Nanobody design against an NAD(P)-binding domain-containing protein from Streptomycetaceae

The nanobody covers a patch of this NAD(P)-binding domain-containing protein where a strand lies beside helical segments and loops. The surface offers exposed backbone for hydrogen bonding, aromatic and small nonpolar side chains for packing, and several arginines.

Target sequence: MQATGVRRLVVVSAPPVATVPSPGRPHPPRHDPGDGFFMRHLGSRLARTLFAAHYADLALTEDIVRASGLDWTISRPPQLTDEPLTGHYRTAYGRNIRGGSKVARADVAHHMLRVLDEPASIGQTVGIAGRGPRR

Starting nanobody: QVQLQESGGGLVQAGGSLRLSCAASGSTDSINYIGWYRQAPGKEREQVAGINSNGYTYYADSVKGRFTISRDNDTVYLQMNSLKPEDTAVYYCAAQLAGEEYPYGYIRYWGQGTQVTVSS

In silico complex, binder last:
């Protein structure tokens, strides 16, 4: 039985972490539908090295969250924009959004508040992105 | 993709019990969440219970303590006890899959529904 009180935790990570090994996830998928976006934008060996270290740190953070014993959700938004709340964003459990490069910061905040009462997201990673550049 | 089939509806006297089943077929390993929804005549559809792939459950306030959701492989059950006339509705199961993209709030997979009628 779920304890009453504050056991709900929603944290923000990043899409490339989906394929990054860590002690808590030593054999992640080698490919995620959204990870190709970052490969297209990382042109230099130095940039890939610096981003790899950053994502490795985030993967360790996700390990801590998964081991916390709390009712956690890990959100992996791409680049946050300053657009006002749209209410029209896409989500996926267990993977990143294909072609999803941006999402309004306000939409991520809206989603984080909504999932506090949504058990579908407990113990899950959630990909999130705006509707995309085309209609 | 998945197909969902409800069964177990019927007519029961107030205070009685029914057990609904939602059998899933197709890409069932991908199911992240199955919810039970009901719609009474003239009312909006409402979620009454649900269960995610990690075993976390949801119950609407109106059914807490009376309804129990459980999962056995590809079948989700809704045990409905102490039924009241206001529980009369068509009950639908619906699923969200891991690995599929949805507009937030959208549910793509629905069963055809099963009628539950509780007589006074």
């Amino acid at each position: 039985m779920q304890a009453t009180g504050v056991r709900r935790l929603v944290v923000v990570s990043a899409p490339p972490v989906a394929t990054v090994p860590s002690p808590g996830r030593p054999h992640p998928p080698r490919h995620d539908p959204g990870d190709g976006f970052f490969m297209r934008h990382l042109g230099s060996r130095l940039a890939r090295t610096l981003f790899a270290a950053h994502y490795a740190d985030l993967a360790l953070t996700e390990d801590i969250v998964r081991a916390s014993g709390l009712d956690w959700t890990i959100s992996r938004p791409p680049q946050l924009t300053d657009e006002p709340l749209t209410g029209h964003y896409r989500t996926a459990y267990g993977r990143n959004i294909r072609g999803g490069s941006k999402v309004a910061r306000a939409d991520v905040a809206h989603h984080m508040l909504r999932v506090l009462d949504e058990p579908a997201s407990i113990g899950q990673t959630v990909g999130i992105a705006g509707r995309g550049p085309r209609r | 993709q998945v197909q969902l089939q409800e069964s177990g509806g019927g007519l029961v006297q107030a205070g009685g019990s029914l057990r609904l089943s939602c059998a899933a077929s197709g890409s069932t390993d991908s199911i992240n969440y199955i919810g039970w929804y009901r719609q009474a005549p003239g009312k909006e559809r409402e979620q009454v219970a649900g269960i995610n792939s990690n075993g976390y459950t949801y119950y609407a306030d109106s059914v807490k303590g009376r309804f129990t959701i459980s999962r056995d492989n590809d079948t989700v059950y809704l045990q409905m006890n102490s039924l009241k006339p206001e529980d009369t509705a068509v009950y639908y199961c619906a699923a969200q899959l891991a690995g599929e993209e949805y507009p937030y709030g959208y549910i793509r997979y629905w069963g055809q529904g099963t009628q539950v009628t509780v007589s006074s």

Every structure and effect described here is computed, and none is measured. Numbering runs sequentially along each chain and follows no antibody scheme.

At the start, the binder's CDR1 and CDR2 mainly cover target Pro119 to Gln124, while CDR3 follows the target strand from Tyr89 to Tyr93. Each candidate is made from the running best, initially this design.

The first candidate combines p.Tyr58Gln in CDR2 with p.Glu101Tyr in CDR3. Binder Tyr58 rests on target Pro119, and binder Glu101 forms salt bridges with target Arg90 and Arg95. With both swaps, the complex is predicted to be far less stable. No reliable placement emerges, so the cost of the lost ring cannot be separated from that of the lost charge.

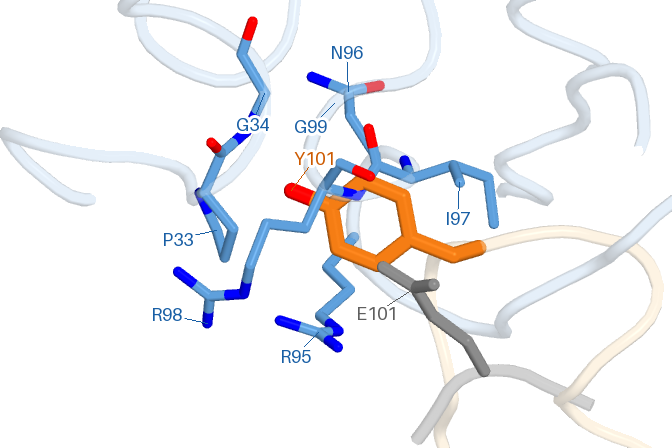
The p.Glu101Tyr swap, with the old side chain in gray, the new in orange, and target residues including Arg95, Ile97 and Arg98 in blue. Each close-up shows one of several predicted models, with close polar atoms joined by dashes; some don't hold up in repeat predictions, and the text doesn't count them.

In CDR2, p.Tyr56Ser replaces a ring that lies against target Ile122. The variant's modelled grip is much looser than before. Its position on the target is uncertain, but serine is probably too small and polar to cover the isoleucine.

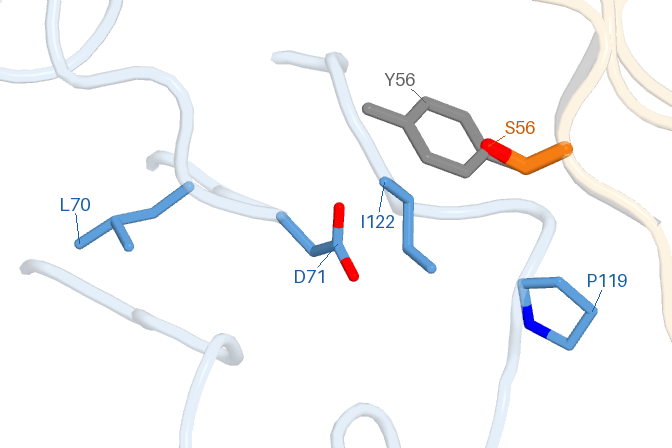
The p.Tyr56Ser swap near target Pro119 and Ile122.

The swap p.Tyr56Leu exchanges the same ring, beside target Ile122, for an aliphatic side chain. This variant is expected to associate far less readily than the running best. It too lacks a dependable pose, suggesting that hydrophobicity alone cannot replace tyrosine's broad, flat shape.

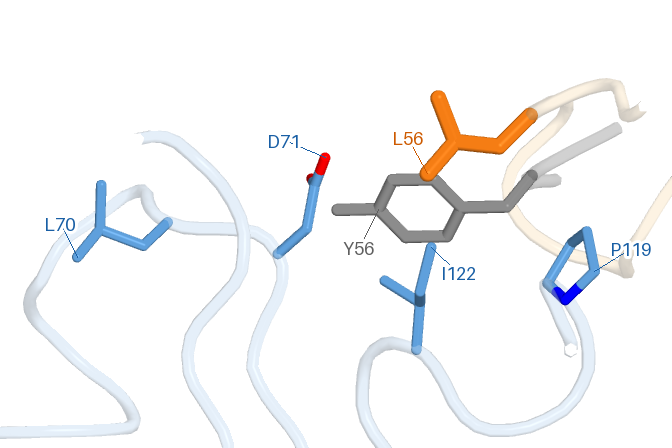
The p.Tyr56Leu swap near target Pro119 and Ile122.

In CDR3, p.Ala98Pro alters a residue that only grazes target Tyr93. When it enters the running best, predicted binding is greatly weakened. The binder shifts and the proline meets target Ala92, while binder Gly99 loses its hydrogen bonds to target Tyr93 and Arg95. The bulkier, rigid residue may keep the loop from fitting along the strand.

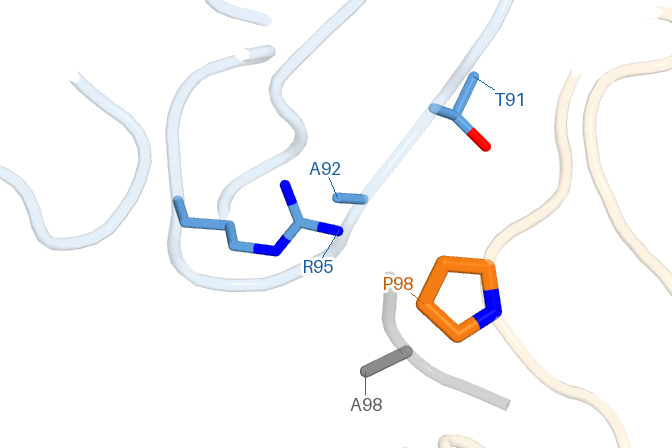
The p.Ala98Pro swap with target Thr91, Ala92 and Arg95.

Next door, p.Gly99Ile replaces the glycine whose backbone bonds to target Tyr93 and Arg95. It makes the nanobody a better predicted binder, and the candidate becomes the running best. The isoleucine settles on target Ala92 in a shifted pose, where binder Ala98 and Glu100 pair backbone to backbone with target Tyr93 and Thr91, respectively. This strand-like pairing and the new packing seem to outweigh the loss of both salt bridges from binder Glu101.

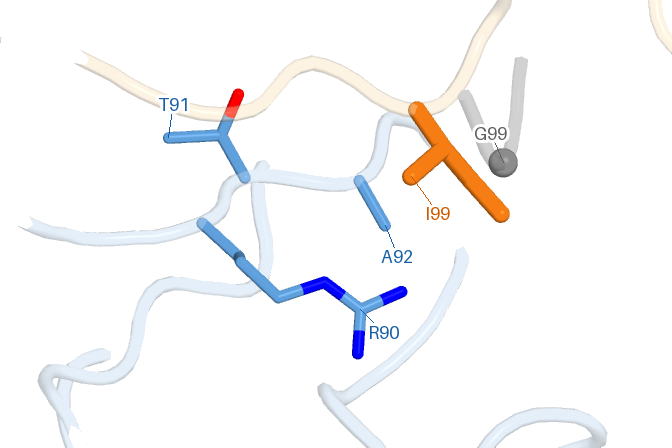
The p.Gly99Ile swap with target Arg90, Thr91 and Ala92.

In CDR2, p.Ser53Asn lengthens a side chain that hydrogen-bonds to target Gln124. Computed binding is about flat, and the swap is not kept. Asparagine preserves that bond, which may explain the tolerance, although binder Asn32 loses its bond to the backbone of target Ala120.

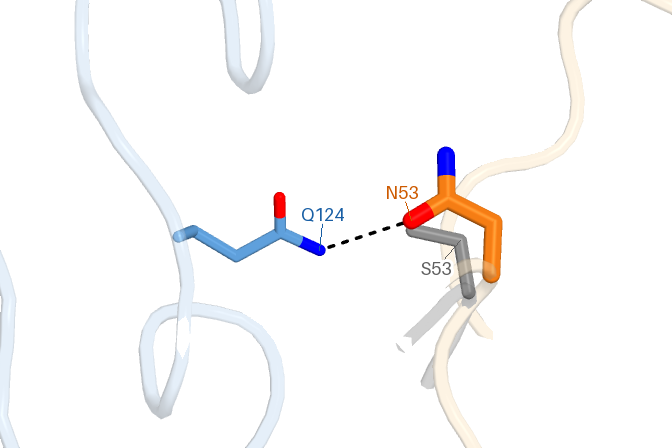
The p.Ser53Asn swap beside target Gln124.

Another candidate pairs p.Ser53Asp with p.Tyr56Val. The serine bonds to target Gln124, and the tyrosine now covers target Pro119 and Ile122. If the binder takes both, the complex is expected to be less stable. The pose moves, and binder Asp53 and Glu101 gain salt bridges to target Arg95 and Arg131, respectively. However, the valine hardly reaches the target and binder Asn32 loses two hydrogen bonds, losses that the charge pairs apparently do not repay.

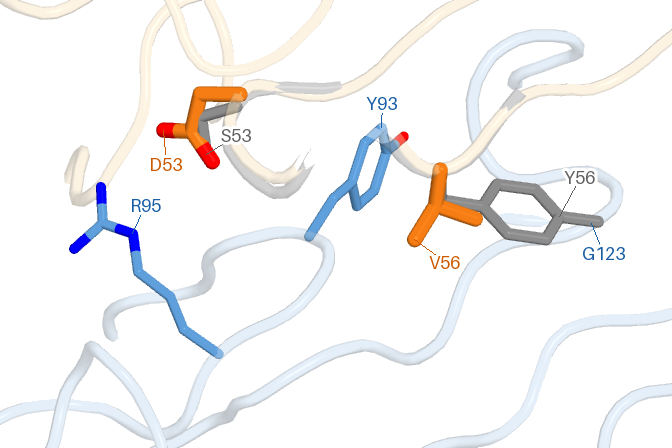
The p.Ser53Asp and p.Tyr56Val swaps with target Tyr93, Arg95 and Gly123.

The swap p.Ala98Pro returns, now that the alanine's backbone pairs with target Tyr93. The predicted grip is far looser than before. Proline makes no lasting contact, and binder Asn32 and Tyr58 lose contacts too. Its ring adds bulk and removes the backbone amide hydrogen, either of which could disturb strand pairing.

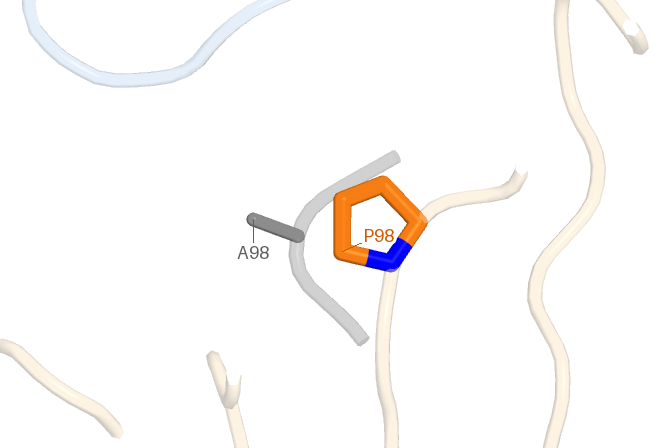
The p.Ala98Pro swap, with no target residue near enough to draw.

In CDR1, p.Tyr33Ser removes a ring lying on target Pro119 and Ala120. The variant is modelled to associate about as readily as the running best and is not carried forward. Serine only brushes target Ala120, but binder Tyr58 gains contact with that residue, perhaps compensating.

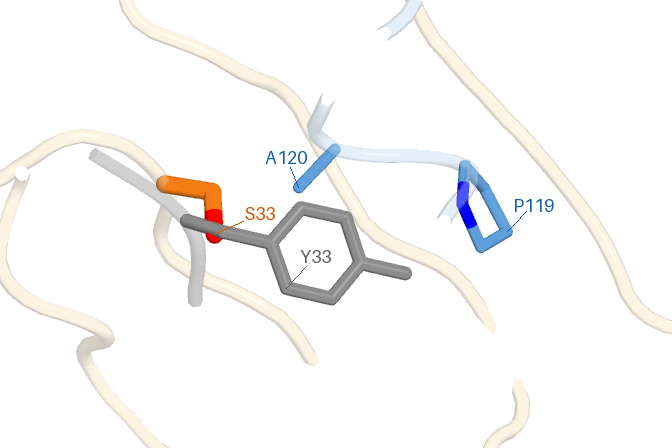
The p.Tyr33Ser swap with target Pro119 and Ala120.

The swap p.Ala98Ile puts a branched side chain on the residue paired with target Tyr93. Once it is introduced, predicted binding is sharply weakened. There is no trustworthy pose to inspect. Isoleucine retains an amide hydrogen, so its size or shape is the likelier problem.

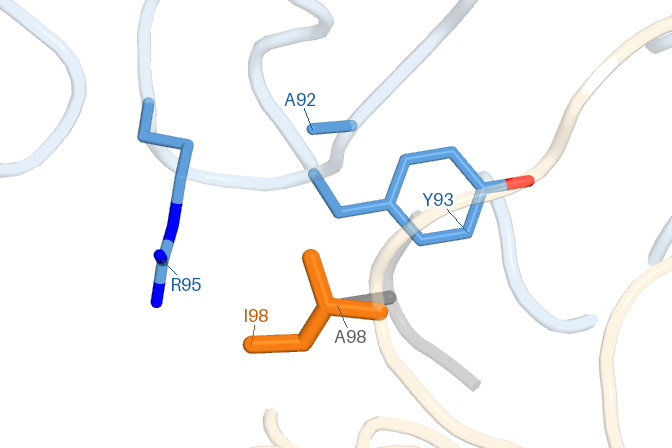
The p.Ala98Ile swap with target Ala92, Tyr93 and Arg95.

Further along CDR3, p.Pro103Gln replaces a proline that sits against target His88. Relative to the running best, the result is a poorer predicted binder. Glutamine hydrogen-bonds to target His88 and Arg131, so the contacts alone do not explain the decline. Proline may help hold the loop's shape.

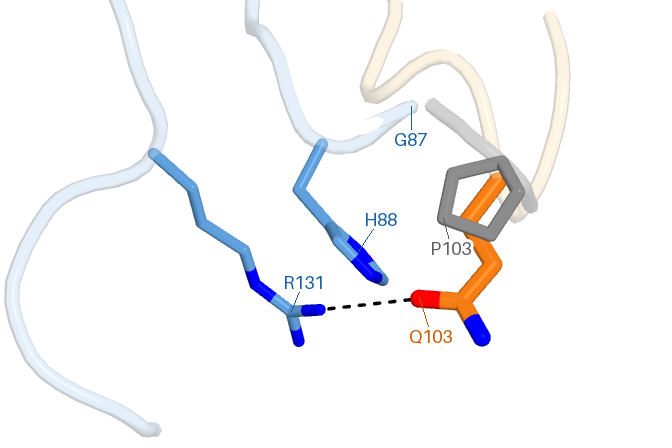
The p.Pro103Gln swap with target Gly87, His88 and Arg131.

The pair p.Tyr58Arg and p.Pro103Ser changes residues resting on target Pro119 and His88, respectively. The prediction is that binding is far down. The arginine forms a salt bridge with target Asp71 and the serine bonds to target Tyr89 and Arg114, but binder Tyr102 loses its packing on those last two. That loss may matter, though neither swap can be singled out.

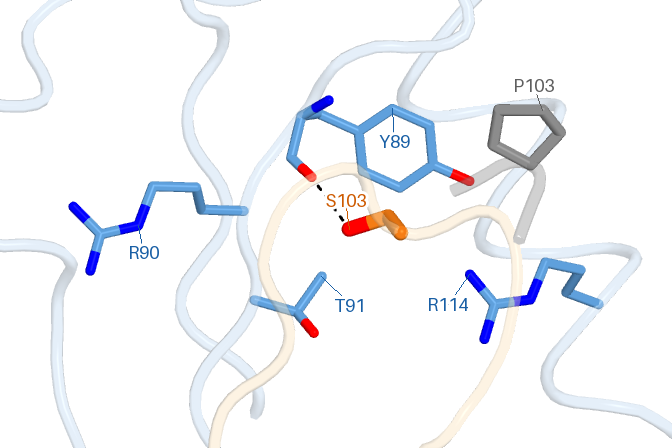
The p.Pro103Ser swap with target Tyr89, Arg90, Thr91 and Arg114.

Within CDR3, p.Ala98Leu and p.Pro103Asn replace the partners of target Tyr93 and His88. With these swaps, the modelled complex is much less stable. Leucine contacts target Ala92 and Tyr93, asparagine bonds to the backbone of target Gly87, and binder Glu101 comes off target Arg90. Backbone pairing at binder position 98 is gone, a plausible cost, but either swap could contribute.

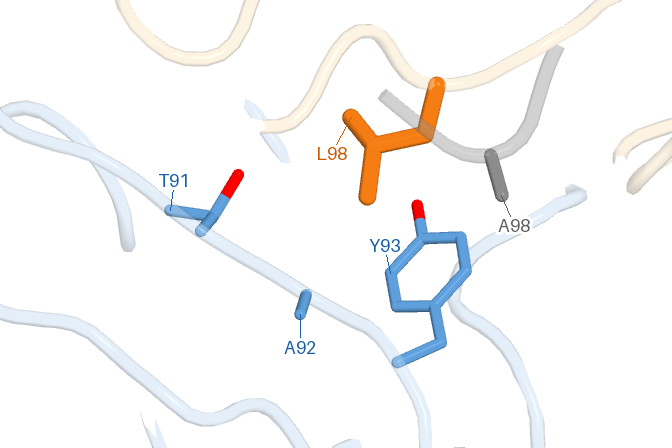
The p.Ala98Leu swap with target Thr91, Ala92 and Tyr93.

The next candidate carries p.Asn52Arg in CDR2 and p.Gly105Asp in CDR3. The asparagine touches target Ala120 and bonds to the backbone of target Ile122, while the glycine skims target Arg114. The expected grip is much looser than before. No credible placement is found, and either larger, charged side chain might crowd its site.

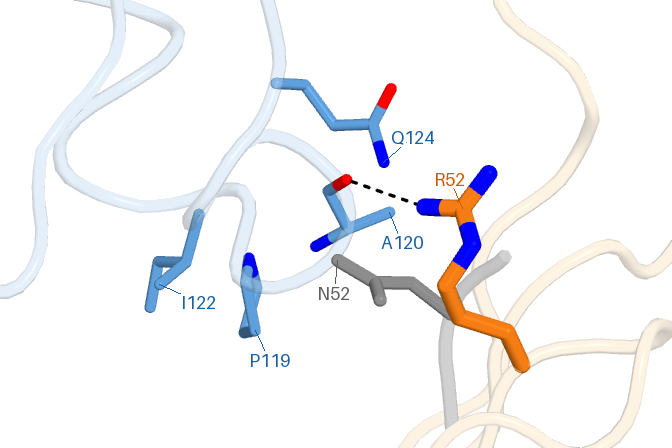
The p.Asn52Arg swap with target Pro119, Ala120, Ile122 and Gln124.

The CDR3 swaps p.Leu97Ile and p.Ala98Val both lie by target Tyr93, which the leucine grazes and the alanine pairs with. The variant is predicted to associate far less readily than the running best. Its pose is unresolved. The result fits a need for a small residue at binder position 98, although valine is not tested alone.

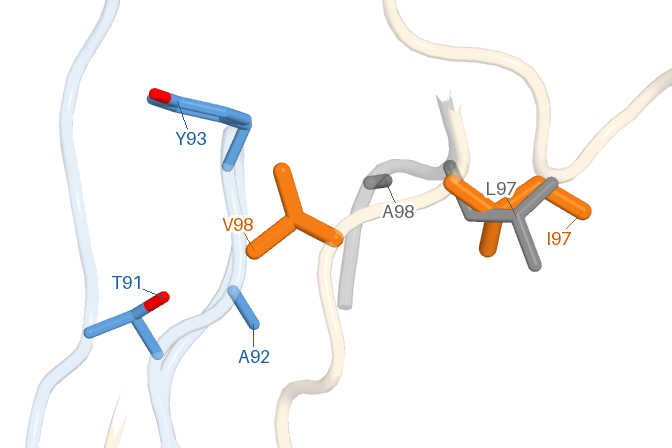
The p.Leu97Ile and p.Ala98Val swaps with target Thr91, Ala92 and Tyr93.

Another pair is p.Asn54Thr in CDR2 and p.Glu100Val in CDR3. The asparagine bonds to target Gln124 and the backbone of target Gly123, and the glutamate's backbone pairs with target Thr91. When both are introduced, predicted binding improves, and this becomes the running best. Threonine bonds to the backbones of target Ile122 and Gly123 and leans on target Gln124. Valine keeps the strand pairing, and binder Glu101 gains a salt bridge to target Arg131. Valine's preference for strands and threonine's fit may each help, but their effects are not separated.

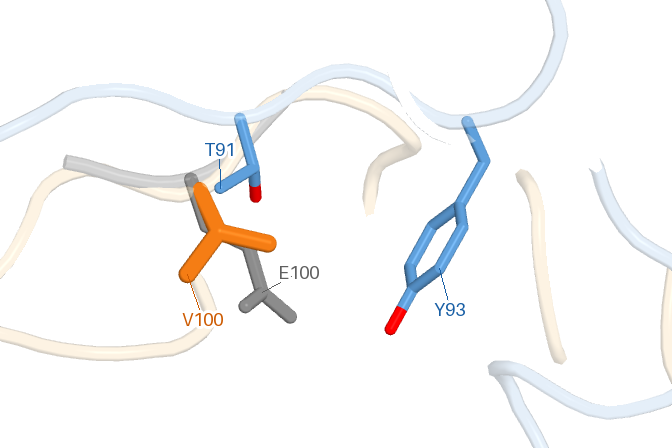
The p.Glu100Val swap with target Thr91 and Tyr93.

In CDR2, p.Asn52Trp replaces an asparagine that now bonds to the backbones of target Pro119, Ala120 and Ile122. Against the running best, it gives a far poorer predicted binder. No convincing pose remains, probably because tryptophan is too large and cannot reproduce those bonds.

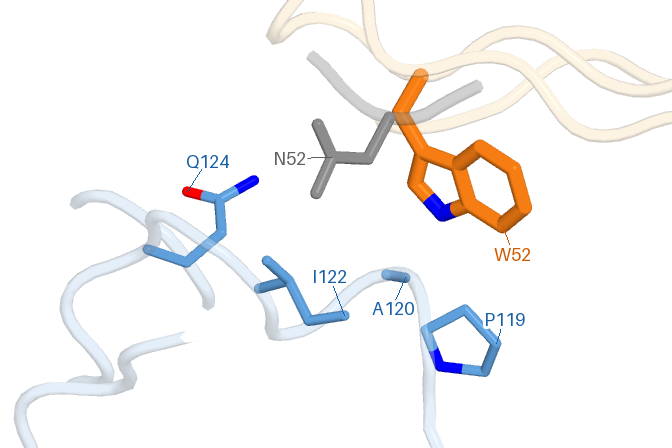
The p.Asn52Trp swap with target Pro119, Ala120, Ile122 and Gln124.

The best design overall carries p.Asn54Thr, p.Gly99Ile and p.Glu100Val. It is predicted to bind far better than the start, with moderate confidence in the modelled interface.

Final nanobody: QVQLQESGGGLVQAGGSLRLSCAASGSTDSINYIGWYRQAPGKEREQVAGINSTGYTYYADSVKGRFTISRDNDTVYLQMNSLKPEDTAVYYCAAQLAIVEYPYGYIRYWGQGTQVTVSS

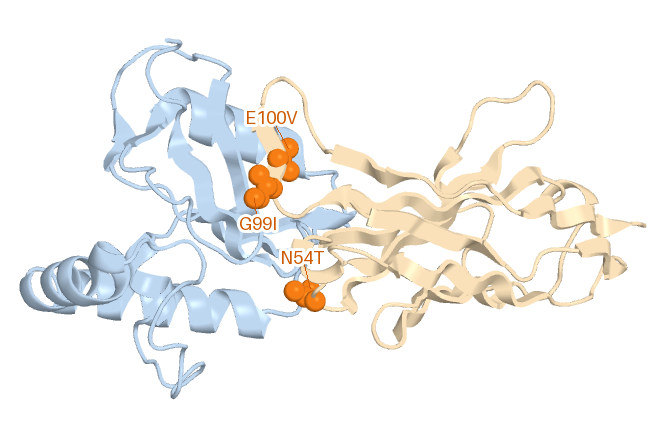
The final complex, with the target in pale blue, the binder in pale orange, and the side chains changed from the start as orange spheres.

The predictions favor a CDR3 that pairs with the target's strand, joining the backbones of binder Ala98, Val100 and Tyr102 to target Tyr93, Thr91 and Tyr89. In that loop they prefer a small alanine at 98, isoleucine over glycine at 99, and proline at 103. Binder Tyr102 and Tyr106 add aromatic packing around target Arg114 and Glu118, though neither is varied.

Against target Pro119 to Gln124, they favor compact hydrogen-bonding side chains at binder positions 52 to 54, especially Asn52, and an aromatic ring at 56. Binder Tyr58 also packs here but is changed only in pairs, while binder positions 33 and 53 tolerate serine and asparagine, respectively. The predictions argue against bulk at binder positions 52 and 98, and against trading ring packing or backbone pairing for extra salt bridges.